# Editing a minibinder against GrpE

The target is protein GrpE from a Candidatus Woesearchaeota archaeon.

Target sequence: MKGKLKEKKGMPEQQANAKTQEKCSTETGSAKDAKQTGATDNVHGQCAAQVEELTDALKRLQAEFENFKKWTAKEGSERMRFANAQLIAKFLPALDTFDASLKNAPQDDPMARGLQLVHAQLLAILKQEGLSPIECMGKPFDPHYHEVMLKEPSDKGDGTVLEEFQKGYLLHDRVLRHSKVKISGQ

Starting binder, the first template: SDKFEEMTRLVEELGRALRAGDQGRIKRIFEALAEVLLEIIEEMRRMPNPDPEFIRQLIELAKLMRAVAN

Co-folded model of the target and the binder:
Amino acid sequence: MKGKLKEKKGMPEQQANAKTQEKCSTETGSAKDAKQTGATDNVHGQCAAQVEELTDALKRLQAEFENFKKWTAKEGSERMRFANAQLIAKFLPALDTFDASLKNAPQDDPMARGLQLVHAQLLAILKQEGLSPIECMGKPFDPHYHEVMLKEPSDKGDGTVLEEFQKGYLLHDRVLRHSKVKISGQ
Amino acid sequence: SDKFEEMTRLVEELGRALRAGDQGRIKRIFEALAEVLLEIIEEMRRMPNPDPEFIRQLIELAKLMRAVAN
Repeated sequence: MKGKLKEKKGMPEQQANAKTQEKCSTETGSAKDAKQTGATDNVHGQCAAQVEELTDALKRLQAEFENFKKWTAKEGSERMRFANAQLIAKFLPALDTFDASLKNAPQDDPMARGLQLVHAQLLAILKQEGLSPIECMGKPFDPHYHEVMLKEPSDKGDGTVLEEFQKGYLLHDRVLRHSKVKISGQ
Repeated sequence: SDKFEEMTRLVEELGRALRAGDQGRIKRIFEALAEVLLEIIEEMRRMPNPDPEFIRQLIELAKLMRAVAN
């Protein structure tokens, strides 16, 4: 009759270990004696949990900061490229005129040599900034790099660049100015 | 007036002076080119984030222009 074979079943455990529990259970729920030390461990465990939480938050913040640094550096580099592109584009009419003036210059004139030296140095400076010419003569027309100004019948295949009216330029991987070309159009 | 446009005009005049063999005009144009380039450099220095290496190289170009004018 008695499924209450153990009064301690309901009571003693919860209370018989009262002294043990009292030392432990209010603070730690398990009178595992570690619970008294568990009160100390519980304060230490709360500090350790707080340290771990703060450490994890610091790691997340560090990761966010590093990503922000990378994004900021990338955006700043792209903005610098845009500013330089507009400035470099303003030199291009002078380069065109240098090319035209040198085309007809006397080879042995010291002043023509002077013009050639000045032109070469300007190109070297702009090349260091990332400027490079678009090579187009004899190549198939490509609307990414070339702008058609004129079509002319020719023995060469249809859509071949026959003449360059204005030199195009890349700045790094971007077209700063398209080549203005004549192409074959059969 | 835009100093880049003035530079382009001076190079155009230099081509004409070369074809005419006008050595005095050629020398004056190289000096004027150097002066215009120095003005462009001053504008570049006033930009919010000037590029000192680009500016230094353009200064050397202005020196070359004046050396050629001699």

All structures and binding changes here are computed predictions, not measurements.

## D51E and M65R

Do D51E and M65R together weaken or strengthen the binder's grip?

Prediction: They weaken it greatly. The template's loop residue Asp51 sits near the like-charged target Glu129, and Met65, in helix 3, rests on target Val118. The candidate has no reliable pose. Glutamate keeps the repulsion and arginine brings charge to a hydrophobic contact, so either could be responsible.

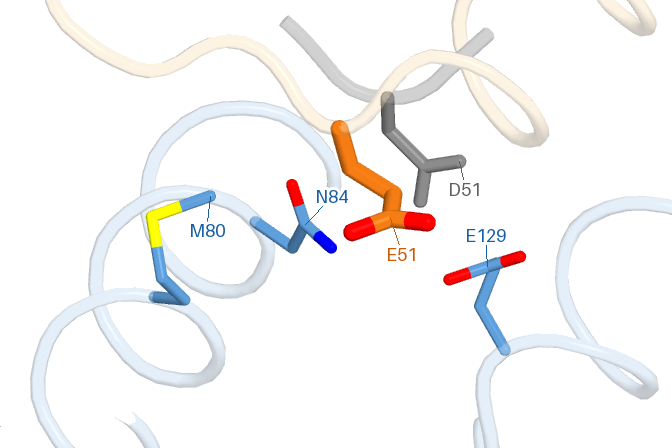
D51E near target Met80, Asn84 and Glu129, with the old side chain gray, the new one orange and target residues blue. Throughout, dashed lines are the polar contacts of just the one model drawn; only those that persist from model to model count as bonds in the text.

## T8S and L18M

Is the candidate with T8S and L18M a gain, a loss or neutral for binding?

Prediction: A large loss. In the template's helix 1, Thr8 touches target Pro93 and hydrogen-bonds to the Ala94 backbone, while Leu18 lies against target Met111, Ala112 and Leu115. The candidate cannot be placed with confidence. Both edits remove a branched side chain, which may loosen the fit.

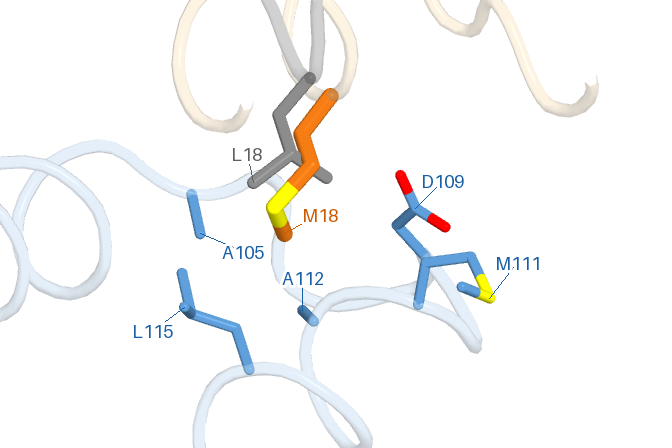
L18M beside target Met111, Ala112 and Leu115.

## M65F

Is M65F expected to increase affinity?

Prediction: No, a large decrease is expected. The binder's contact with target Val118 gives way to an uncertain pose. Phenylalanine is hydrophobic but rigid, so this spot may need methionine's pliable, uncharged chain, which would fit the arginine result too.

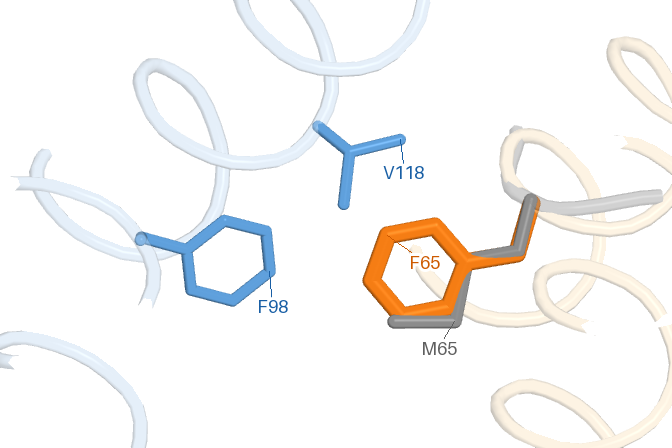
M65F overlaid on the template's pose, with target Phe98 and Val118.

## F4I and N49V

Is binding worse or better with F4I and N49V?

Prediction: Worse. The template's Phe4, in helix 1, nestles against target Leu87, Lys90 and Phe91. The candidate docks differently, with Ile4 on target Met111, Gly114 and Leu115. Binder loop position 49 has no lasting contact either way, so the lost ring is the likelier cause, though this pair cannot establish that.

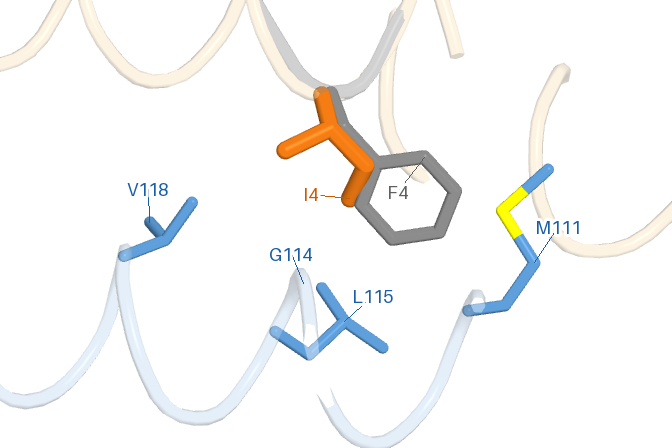
F4I with the binders superimposed, beside target Met111, Gly114, Leu115 and Val118.

## L18M and Q57S

Do L18M and Q57S loosen or tighten the hold on the target?

Prediction: They loosen it. Binder Met18 keeps target Ala112 but loses leucine's contacts with Met111 and Leu115. In helix 3, Ser57 still touches target Ile125 but lacks glutamine's hydrogen bond to Gln128, probably because it is too short. Either loss could matter.

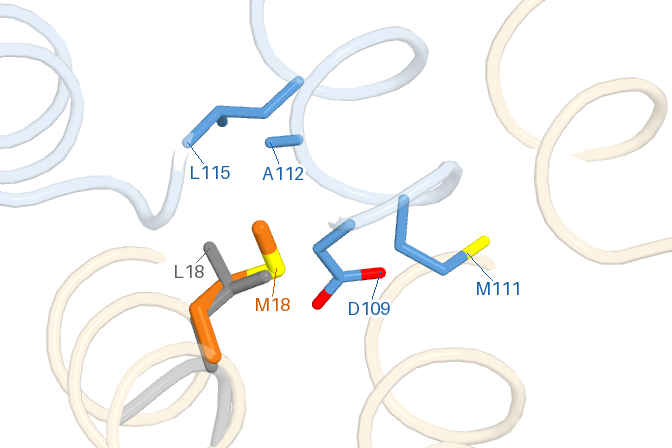
L18M with target Asp109, Met111, Ala112 and Leu115.

## A20S and E39D

Do A20S and E39D amount to a gain, a loss or neither?

Prediction: A gain. Neither binder position, 20 in helix 1 or 39 in helix 2, touches the target consistently before or after. Elsewhere, the backbone of binder Val11 gains a hydrogen bond to target Ser101, perhaps through a small shift of the helix. Neither edit can be credited alone, and both enter the template.

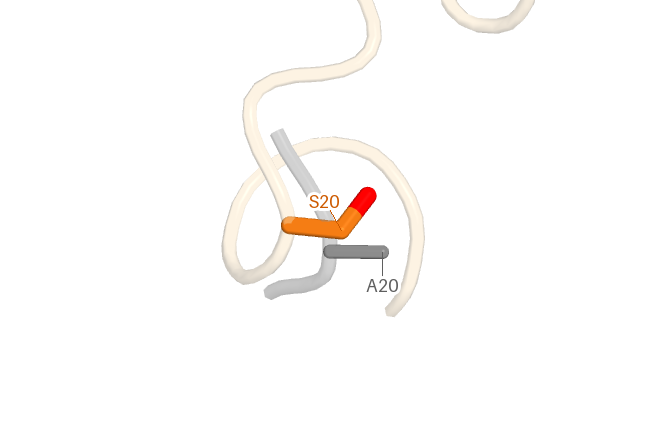
A20S, with no target residue close enough to draw.

## R28P

Should R28P raise affinity?

Prediction: Yes, an increase is expected. Position 28, in the binder's helix 2, has no stable target contact as arginine or proline, and binder Phe30 loses its contact with target Met111. Proline usually disrupts helices, and the contacts do not explain this result. The template now carries R28P.

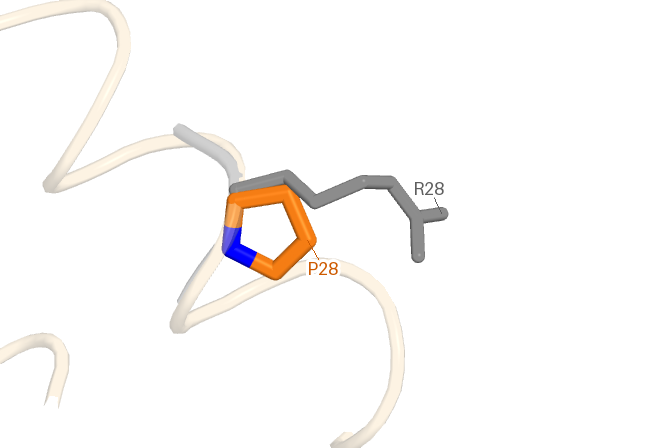
R28P, with no target residue within drawing range.

## M7I and F54I

Does binding get worse or better with M7I and F54I?

Prediction: Much worse. In helix 1, Ile7 only grazes target Phe91 and Ala94, where methionine fitted closely. In helix 3, Phe54 spans target Asn84, Leu87, Ile88, Ile125, Leu126 and Glu129, whereas Ile54 keeps just Leu87 and Glu129. Binder Thr8, Glu12 and Leu58 also lose packing. Isoleucine seems to lack the reach for these sites, though the edits' shares are unknown.

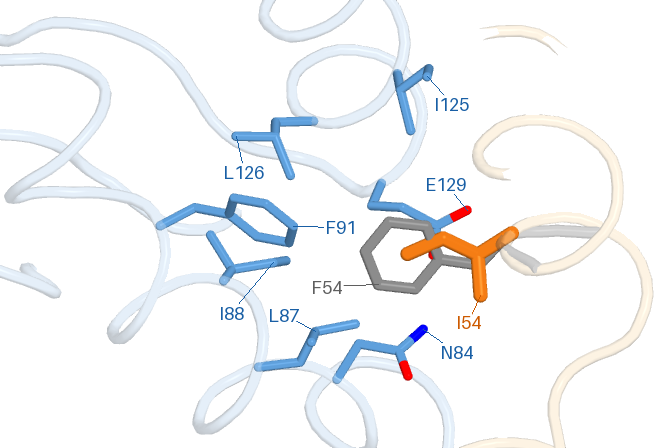
F54I among target Leu87, Ile88, Ile125, Leu126 and Glu129.

## D51E and L61R

Is the grip weaker or stronger with D51E and L61R?

Prediction: Far weaker. In this template, Asp51 hydrogen-bonds to target Asn84 while remaining near Glu129, and Leu61, in helix 3, sits among target Val118, Gln121, Leu122 and Ile125. No dependable pose emerges for the candidate. Burying arginine in that largely hydrophobic patch is probably costly, but D51E may contribute.

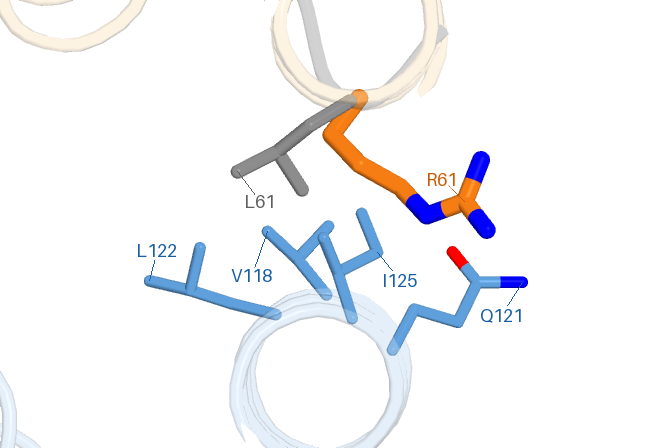
L61R among target Val118, Gln121, Leu122 and Ile125.

## F4I

Is F4I alone a gain, a loss or neutral?

Prediction: A large loss. Binder residue 4 again leaves target Leu87, Lys90 and Phe91 for Met111, Gly114 and Leu115 as the pose changes. This single edit is enough, suggesting that the aromatic ring anchors the original arrangement.

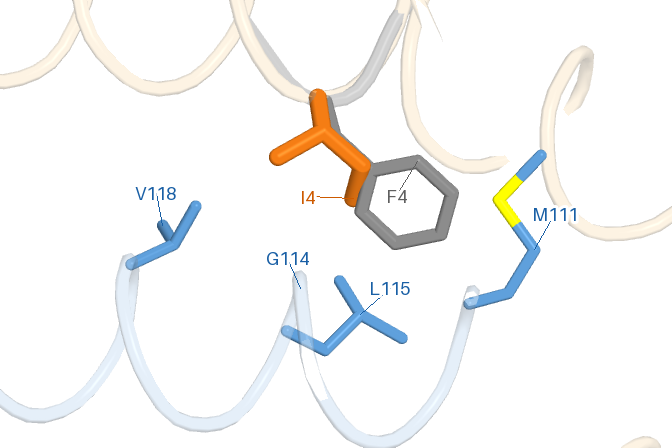
F4I in a superposition of the binders, with target Met111, Gly114, Leu115 and Val118.

## F54V

Is higher affinity expected from F54V?

Prediction: No, much lower affinity is expected. Without binder Phe54 bridging the target's Leu87 and Ile125 regions, the docking becomes uncertain. Valine, like isoleucine, is probably too small to fill this broad hydrophobic site.

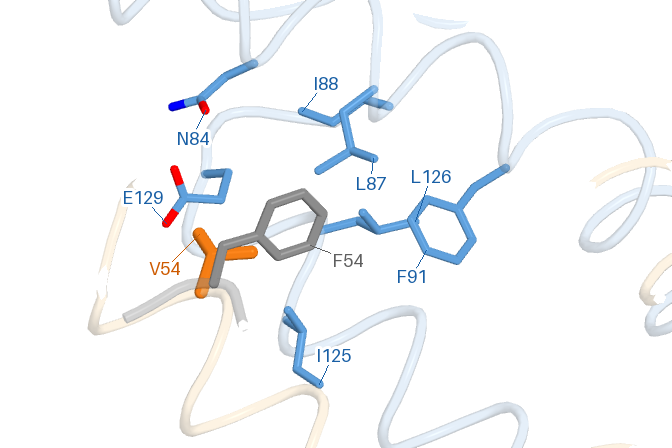
F54V facing target Leu87, Ile88, Ile125 and Leu126.

## G15D

Does G15D make binding worse or better?

Prediction: Neither; it is about the same. In helix 1, Gly15 only brushes target Ser101, while Asp15 presses against it and forms a hydrogen bond. Binder Gln23 also reaches target Met111. The cost of stripping water from aspartate may offset these additions, and the template keeps glycine.

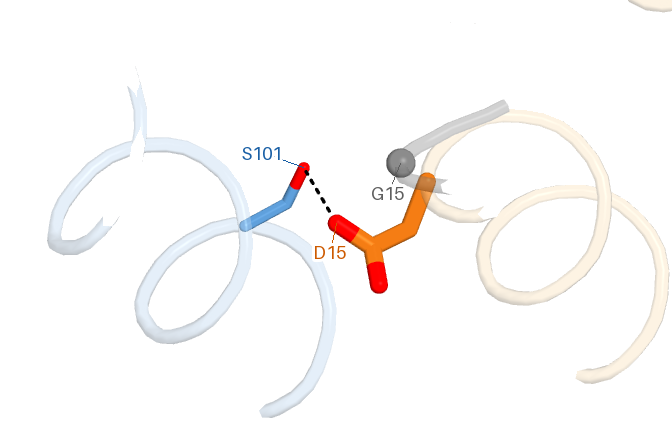
G15D next to target Ser101.

## I26A and L64A

Do I26A and L64A weaken or strengthen the grip?

Prediction: They strengthen it. In helix 2, Ala26 keeps isoleucine's contact with target Met111. In helix 3, Ala64 gives up leucine's packing against target Leu117, Val118 and Gln121, merely skimming the last. Meanwhile binder Gln23, Phe30 and Val68 all gain contact with target Met111, so the reduced bulk may let the helices close around it. The pair joins the template, with neither edit tested alone.

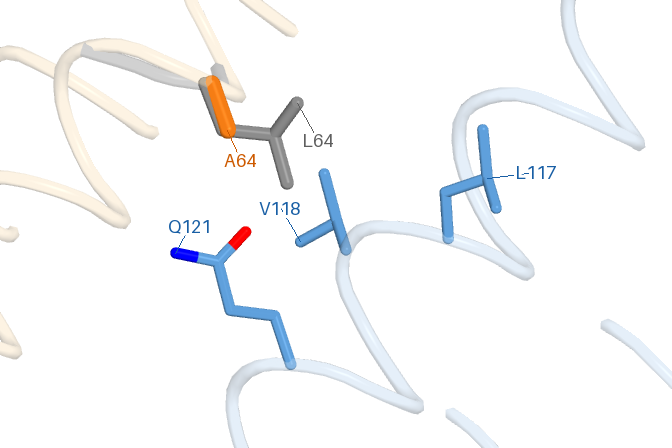
L64A opposite target Leu117, Val118 and Gln121.

## M44F and D51N

Do M44F and D51N count as a gain, a loss or neutral?

Prediction: Neutral. In helix 2, Phe44 adds target Ile88 and Phe91 to methionine's contact with Leu87, which binder Met47 now touches too. Binder Asn51 removes the charge repulsion and hydrogen-bonds to target Glu129 instead of Asn84. However, binder Phe54 loses target Leu87 and Ile88, and binder Leu58 loses Phe91. The new ring appears to compete for surface already covered, and the template stays.

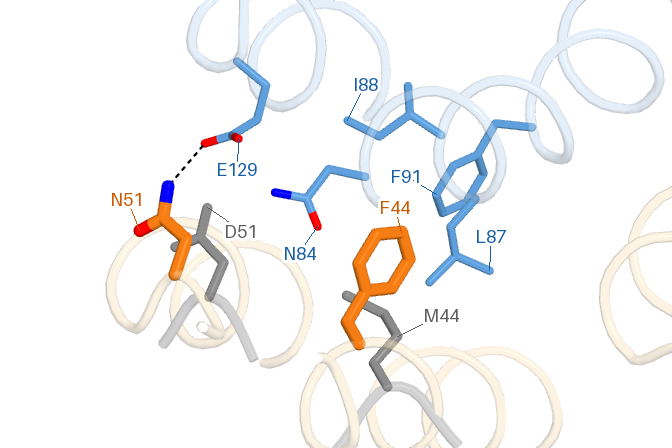
M44F and D51N with target Asn84, Leu87, Ile88, Phe91 and Glu129.

## Q57R

Is Q57R expected to improve affinity?

Prediction: No, essentially no change is expected. In this template, Gln57 touches only target Ile125. Arginine keeps that contact and adds target Gln128, but shows no salt bridge to nearby Glu129, which may be why it offers little. The template keeps glutamine.

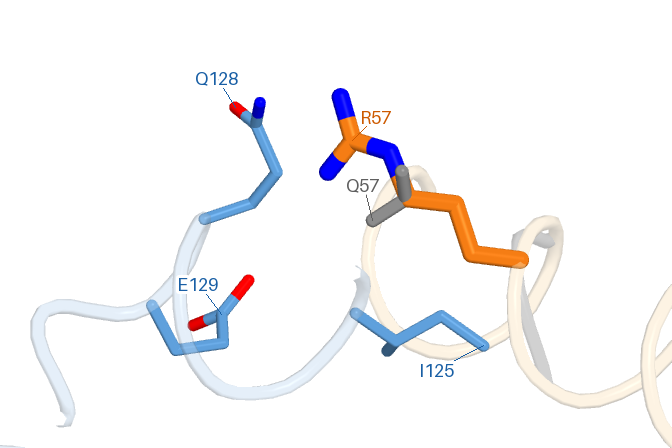
Q57R near target Ile125, Gln128 and Glu129.

## The final design

The best design carries A20S, I26A, R28P, E39D and L64A. Its interface is modelled with confidence, and it is predicted to bind far better than the starting binder.

Final sequence: SDKFEEMTRLVEELGRALRSGDQGRAKPIFEALAEVLLDIIEEMRRMPNPDPEFIRQLIELAKAMRAVAN

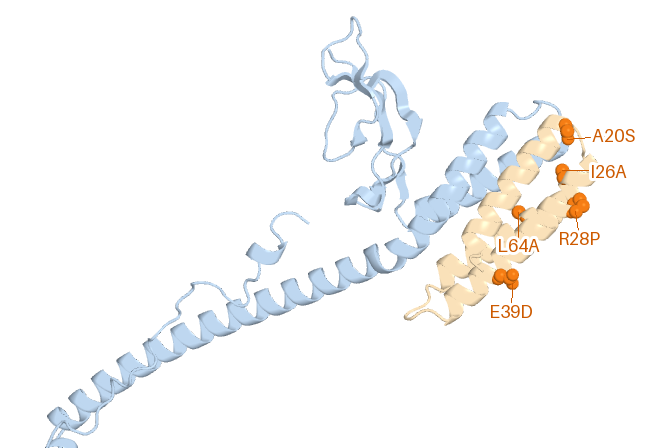
The final complex, with the target pale blue, the binder pale orange and side chains that differ from the start as orange spheres.

## What does GrpE want from a binder?

The predictions favor hydrophobic coverage of the target's helices. Single edits support keeping binder Phe4 against target Leu87 and Phe91, binder Phe54 across target Leu87, Ile88, Ile125 and Leu126, and flexible binder Met65 on target Val118. Paired edits suggest, less firmly, keeping binder Met7, Leu18 and Leu61.

Small side chains at binder positions 26 and 64 are favored together, apparently allowing closer packing around target Met111. Binder Ser20 with Asp39, and Pro28, are also favored, although they have no steady target contact.

The predictions argue against shrinking the aromatic anchors, placing a rigid ring at binder position 65 and, more tentatively, putting arginine at 61 or 65. Extra polar contacts from binder positions 15 and 57 bring no predicted advantage.